Editing a nanobody against a Spongiibacteraceae dehydrogenase

Target, a dehydrogenase from Spongiibacteraceae: MKPATPLTYFQHHKALLLDLFHHCQMQFPFADDRASDIDIEFIDRLQMLAAAETANDDFQQQGQYLLTQVVTHYPHITPRVNRDLFWFFGGECLHYMGDDELALYQQLDEMLSDDAKLDYQKAKSRVFKLH

Starting nanobody, numbered sequentially along the chain: QVQLVESGGGLVQAGGSLRLSCAASGFTVSRIVNYWYRQAPGKEREWVAAIRQSKDKTEYADSVKGRFTISRDNAKNTVYLQMNSLKPEDTAVYYCYVIWNAEYWGQGTQVTVSA

All structures and binding effects here are computed estimates, untested by experiment.

Q: Is the R31Y/E103Y candidate predicted to bind more or less tightly than the starting design, our first template?

A: Less tightly. The template's Arg31 (CDR1) forms a salt bridge with target Asp33, and its Glu103 (CDR3) forms another with target Lys14. Tyrosine supplies neither charge, a likely reason the candidate finds no reliable pose.

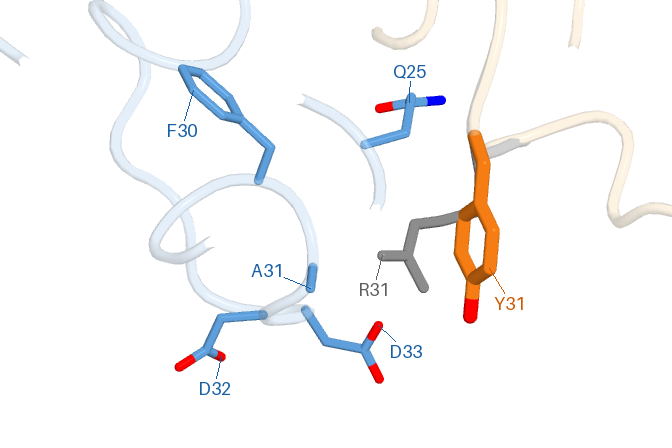
R31Y overlaid on the template's pose near target Gln25, Phe30 and Asp33, with the old side chain gray, the new one orange and target residues blue. The close-ups each come from a single predicted structure, whose polar contacts are dashed; the text goes by what most predictions agree on, which may be fewer bonds.

Q: Say we engineer in Y35A/N101I. Is a gain or a loss in binding expected?

A: A loss. Binder Tyr35 (CDR1) only grazes target Gln47, Met48 and Ala51, while Asn101 (CDR3) rests against target His22. Removing the ring and replacing the polar amide leaves the placement uncertain, and these modest contacts do not reveal which edit matters.

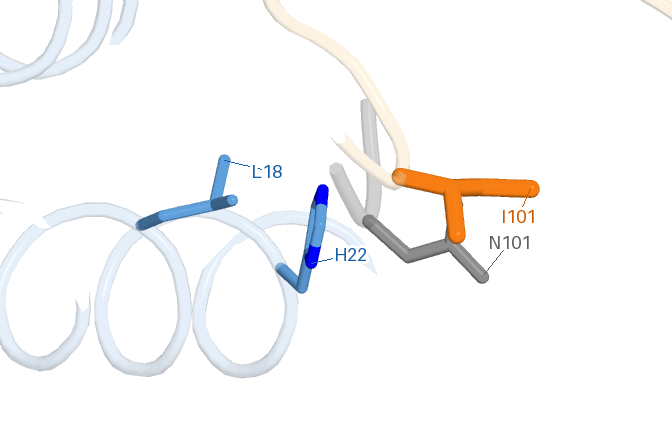
N101I beside target Leu18 and His22.

Q: Does R31S/W100Q help or hurt predicted binding?

A: It hurts. Serine is uncharged and probably too short to copy binder Arg31's hydrogen bonds to the backbone of target Phe30 and Ala31. Glutamine removes the CDR3 Trp100 ring that lies against target His22 and Gln25. Either could explain the unsettled pose.

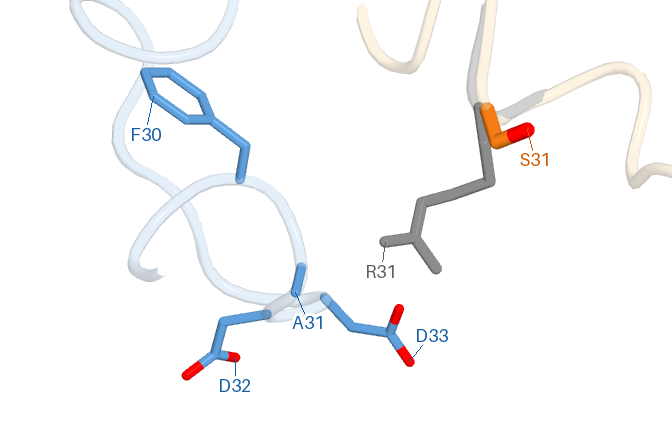
R31S overlaid on the template's pose near target Phe30, Ala31 and Asp33.

Q: Going by the predictions, would you keep R31N/V33H or drop it?

A: Drop it; modelled binding suffers. Besides losing Arg31's charge, the binder puts a larger, polar ring where CDR1's Val33 fits against target Asp44 and Gln47. Crowding is possible, but no dependable pose emerges to show it.

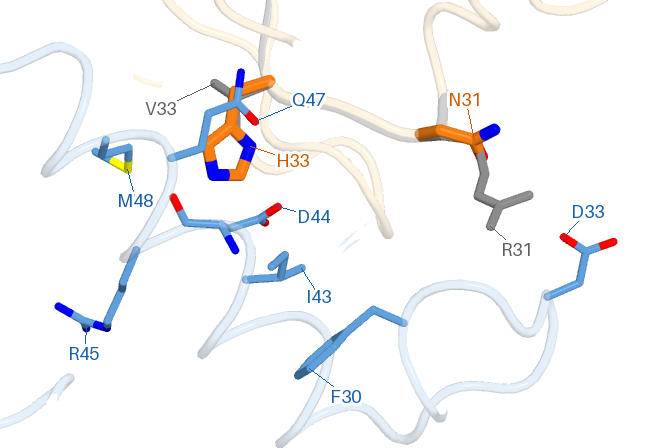
R31N/V33H overlaid on the template's pose near target Asp33, Asp44 and Gln47.

Q: How does I99V/A102P change computed binding?

A: It erodes it. In CDR3, Ile99 meets a hydrophobic patch of target Leu18, Phe21, Ala50 and Ala51, while Ala102 just brushes that leucine. Valine trims a carbon and proline constrains the loop; with the pose in doubt, their effects cannot be separated.

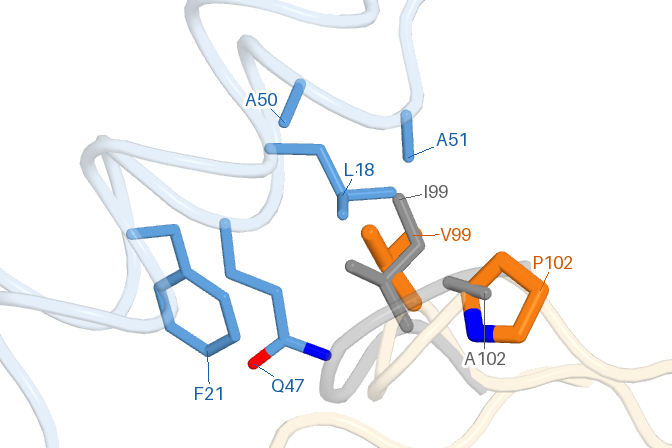
I99V/A102P overlaid on the template's pose near target Leu18, Phe21 and Ala51.

Q: How does R31Q look for predicted binding?

A: Poor; it deteriorates, and no convincing pose is found. This edit isolates binder position 31. Glutamine can still donate hydrogen bonds, so the result suggests that arginine's reach and its charge pairing with target Asp33 matter.

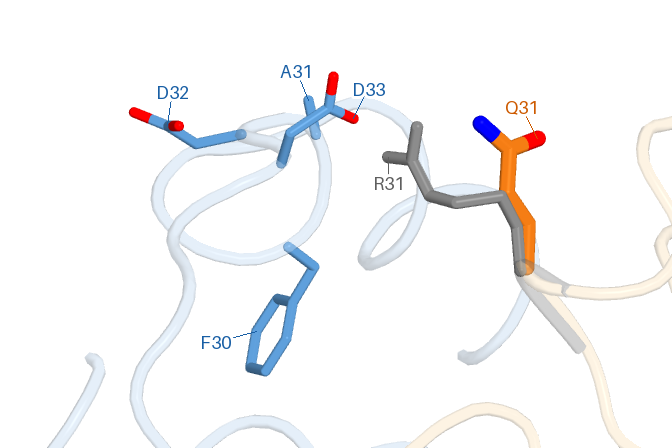
R31Q overlaid on the template's pose near target Phe30, Ala31 and Asp33.

Q: Should Y97H/I99V bind more or less tightly than the template in the model?

A: Less tightly. CDR3's Tyr97 lightly touches target Ala51, at the edge of the patch that binder Ile99 covers. A more polar ring and a shorter side chain may together cover it less well, though the candidate's placement is too uncertain to tell.

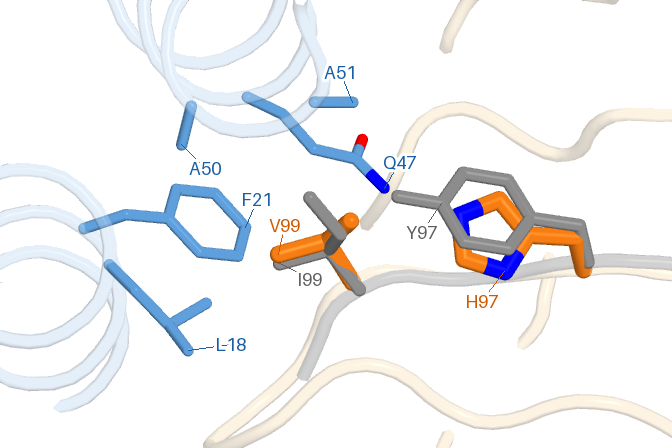
Y97H/I99V near target Leu18, Phe21 and Ala51.

Q: Suppose we introduce R52G/Y97F. Is a gain or a loss predicted?

A: A loss, without a trustworthy pose. Binder Arg52 (CDR2) pairs with target Glu41 and lies along Asp44 and Met48 on the same helix. Glycine removes that whole side chain, plausibly a bigger disturbance than taking the hydroxyl off binder Tyr97.

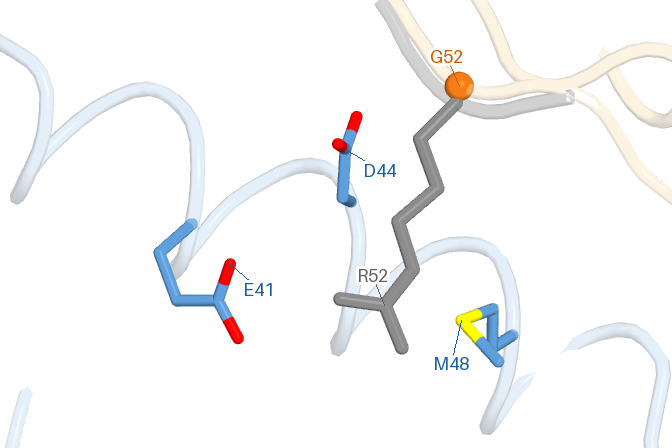
R52G overlaid on the template's pose near target Glu41, Asp44 and Met48.

Q: Is R52L expected to help or hurt binding?

A: It helps greatly, and this candidate becomes the template. Leucine gives up the salt bridge to target Glu41 but stays against Asp44 and Met48. Binder Val33 now also reaches that methionine, and binder Ser54 hydrogen-bonds to target Glu41 and Asp44, although Trp100 loses its packing against target His22. A compact hydrophobic side chain seems to let the neighbouring residues settle onto the helix.

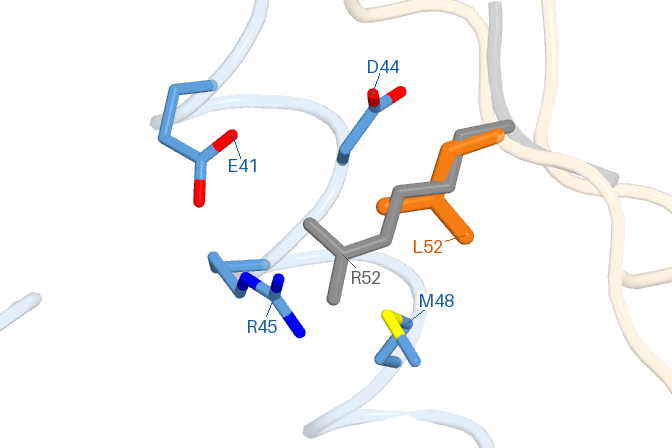
R52L beside target Glu41, Asp44 and Met48.

Q: Would the predictions have you keep I32H/L52D or drop it?

A: Drop it; modelled binding suffers badly, and the pose becomes unreliable. Binder Ile32 (CDR1) only skims target Phe21, Gln25 and Gln47, so histidine's effect is unclear. Aspartate replaces Leu52's hydrophobic surface with a negative charge beside target Asp44, where repulsion is likely.

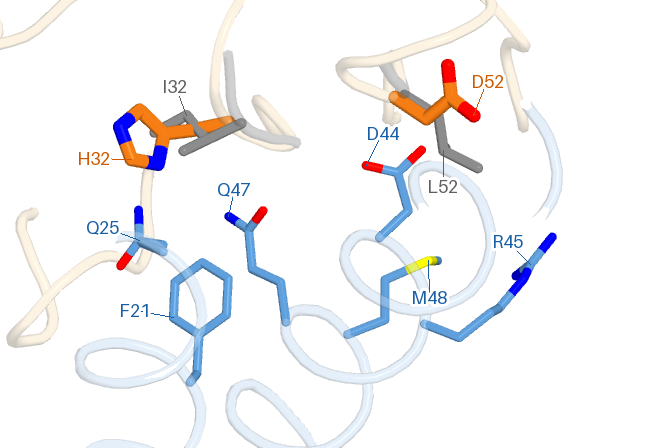
I32H/L52D overlaid on the template's pose near target Phe21, Asp44 and Met48.

Q: Briefly, what does R31Y/V33S do to predicted binding?

A: It erodes it severely. The binder again forfeits its salt bridge to target Asp33, and serine offers less nonpolar surface than Val33 to target Asp44, Gln47 and Met48. Both losses may contribute to the lack of a credible pose.

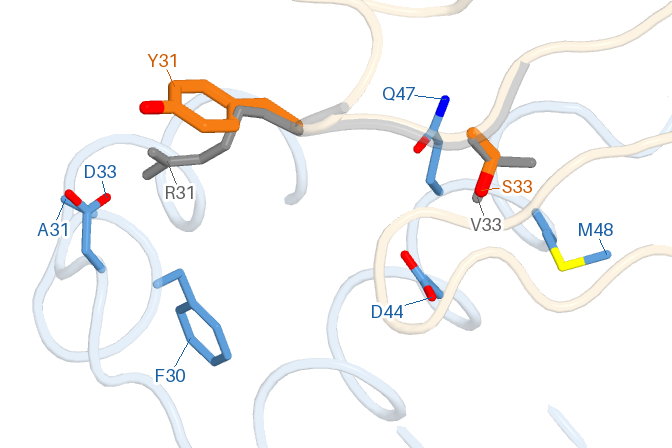
R31Y/V33S overlaid on the template's pose near target Asp33, Gln47 and Met48.

Q: How does V33Q look for binding in the model?

A: Very poor. Glutamine adds hydrogen bonds to target Asp44 but loses valine's packing against that residue and Met48. Binder Gln53 also loses a hydrogen bond to target Asp44, and Ser54 its bond to target Glu41. The new polar bonds apparently come at the expense of a better fit.

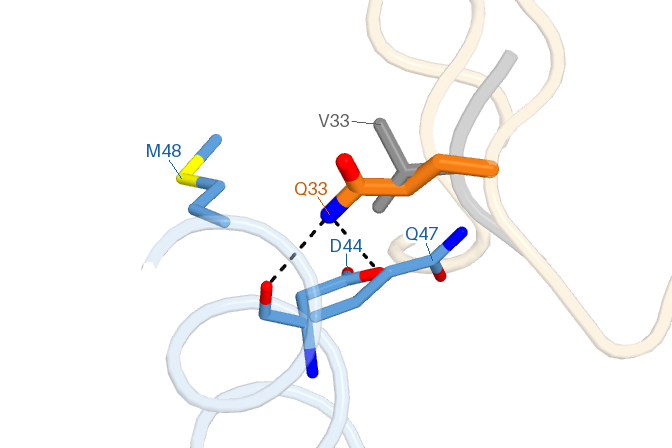
V33Q beside target Asp44, Gln47 and Met48.

Q: Is L52R/Q53R predicted to bind more or less tightly than the template?

A: Far less tightly. In CDR2, Arg52 forms salt bridges with target Glu41 and Asp44 but misses Met48. Arg53 trades glutamine's side-chain bond to target Asp44 for bonds to Gln25 and the Phe30 backbone, and binder Glu59 loses its salt bridge to target Arg45. Undoing the earlier leucine edit may account for much of the decline.

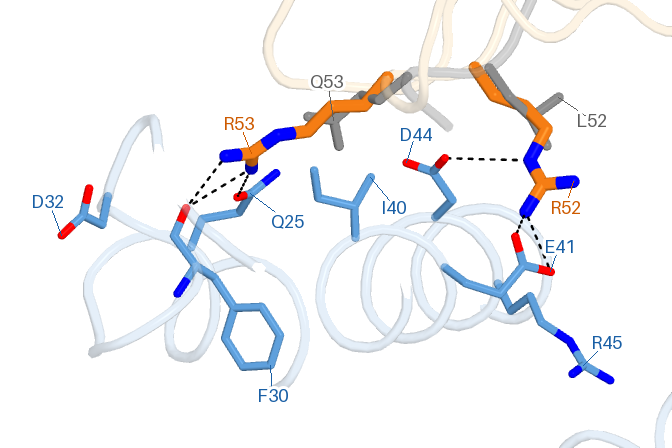
L52R/Q53R near target Gln25, Phe30, Glu41 and Asp44.

Q: Say we build in V33L/I99P. Is the computed result a gain or a loss?

A: A large loss. Binder Leu33 keeps valine's contacts, though neighbouring CDR2 loses hydrogen bonds to target Glu41 and Asp44. Pro99 retains a backbone bond to target Gln47 but leaves Leu18, Phe21 and Ala50. Both extra bulk at 33 and the uncovered hydrophobic patch could be responsible.

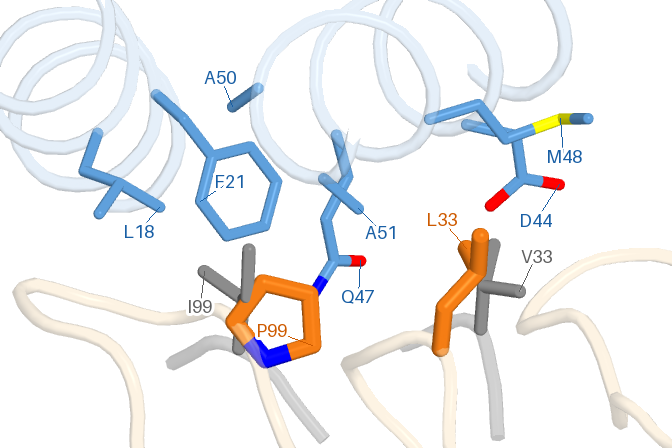
V33L/I99P near target Leu18, Phe21, Gln47 and Met48.

Q: Does I99V/W100I help or hurt modelled binding?

A: It helps, making this the new template. Binder Val99 holds on to target Leu18, Ala51 and Gln47 while easing off Phe21 and Ala50. Ile100, like the tryptophan in the outgoing template, only brushes the helix bearing target His22. Binder Arg31 regains a bond to target Phe30's backbone, but the contacts do not clearly explain the gain. I99V fared worse with other partners on the starting design, so context appears to matter.

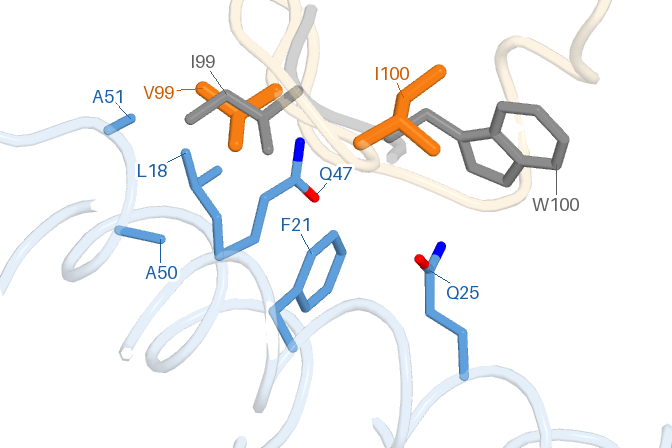
I99V/W100I near target Leu18, Phe21, Gln25 and Ala51.

Q: On predicted binding, would you keep S54R/N101Y or drop it?

A: Drop it; modelled binding falls sharply. In CDR2, Arg54 replaces serine's hydrogen bond to target Glu41 with a salt bridge and lies across Asp37 and Ile40. Binder Tyr101 touches target His22, as asparagine did. These contacts look reasonable and leave the decline unexplained.

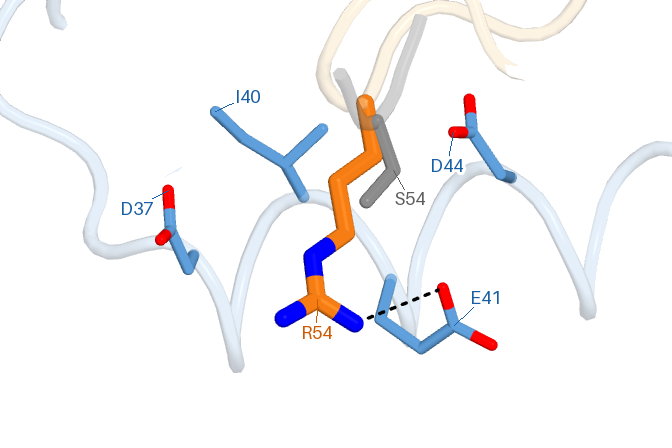
S54R beside target Asp37, Ile40 and Glu41.

Q: Put briefly, how is Y35I/L52N expected to change binding?

A: It erodes it greatly. Binder position 35 shifts its contact from target Ala51 to Met48, while Asn52 keeps target Asp44 but lets go of Met48. Binder Trp47 and Ala50 also meet that methionine, yet hydrogen bonds to target Phe30 and Glu41 disappear. A polar residue at 52 may again be unsuitable, though the edits are not separated.

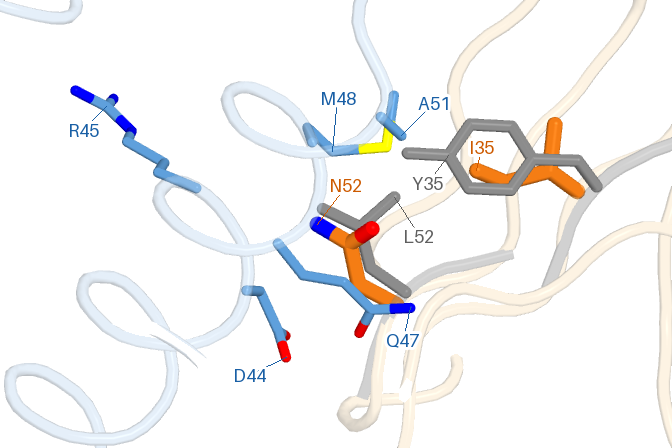
Y35I/L52N near target Asp44, Met48 and Ala51.

Q: How does I32Y/S54L look for predicted binding?

A: Promising: it improves, and both edits are kept. Where isoleucine made only glancing contact, binder Tyr32 lies against target Phe21, Gln25 and Gln47 and hydrogen-bonds to Gln25. Leu54 gives up serine's bond to target Glu41 but covers Asp37, Ile40 and Glu41, while binder Gln53 leaves Ile40. Broader packing probably helps, though neither edit is tested alone.

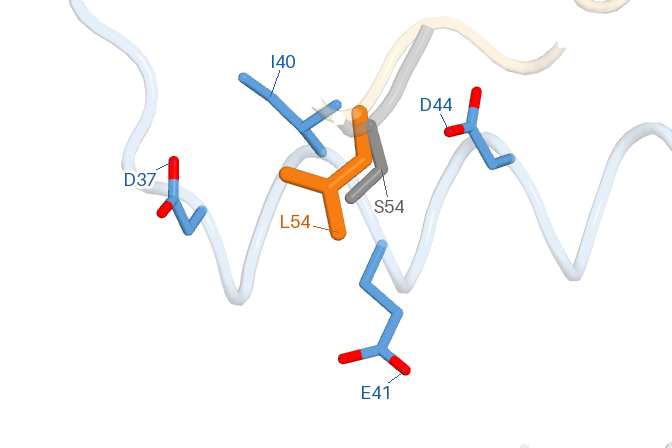
S54L beside target Asp37, Ile40, Glu41 and Asp44.

The best design overall carries I32Y/R52L/S54L/I99V/W100I, has a confidently modelled interface and is predicted to bind far better than the start.

Final nanobody: QVQLVESGGGLVQAGGSLRLSCAASGFTVSRYVNYWYRQAPGKEREWVAAILQLKDKTEYADSVKGRFTISRDNAKNTVYLQMNSLKPEDTAVYYCYVVINAEYWGQGTQVTVSA

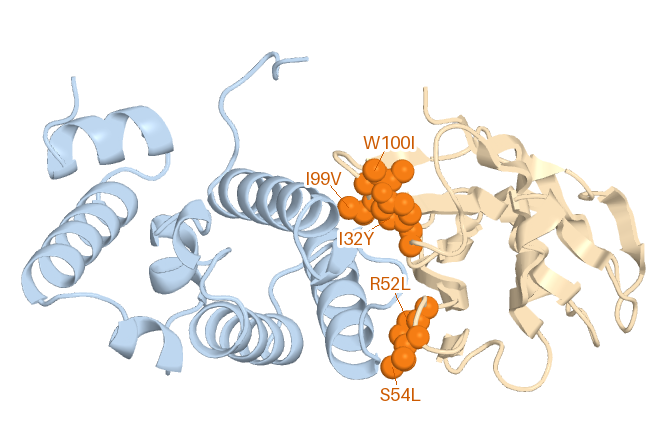
The final complex, with the target pale blue, the binder pale orange and side chains that differ from the start as orange spheres.

The predictions favor compact hydrophobic side chains along the target helix running from Asp37 to Ala51, despite its acidic residues. Binder Leu52 and Val33, both meeting target Met48 and Asp44, have the clearest support. Binder Gln53 hydrogen-bonds to target Asp44, and Tyr35 and Tyr97 rest on target Ala51. Paired edits also support binder Leu54 over target Ile40, Tyr32 against target Phe21 and Gln25, and Val99, accompanied by Ile100, on the target's Leu18, Phe21 and Ala51 patch.

Charge is favored at particular sites, above all binder Arg31 opposite target Asp33. The final model also pairs binder Lys55 with target Asp37 and binder Glu103 with target Lys14. The predictions argue against replacing Arg31, putting polar residues at binder position 33, or using charged, polar or glycine residues at 52, and more tentatively against proline at 99. An added salt bridge or hydrogen bond is no assurance of better predicted binding, especially when it costs hydrophobic packing.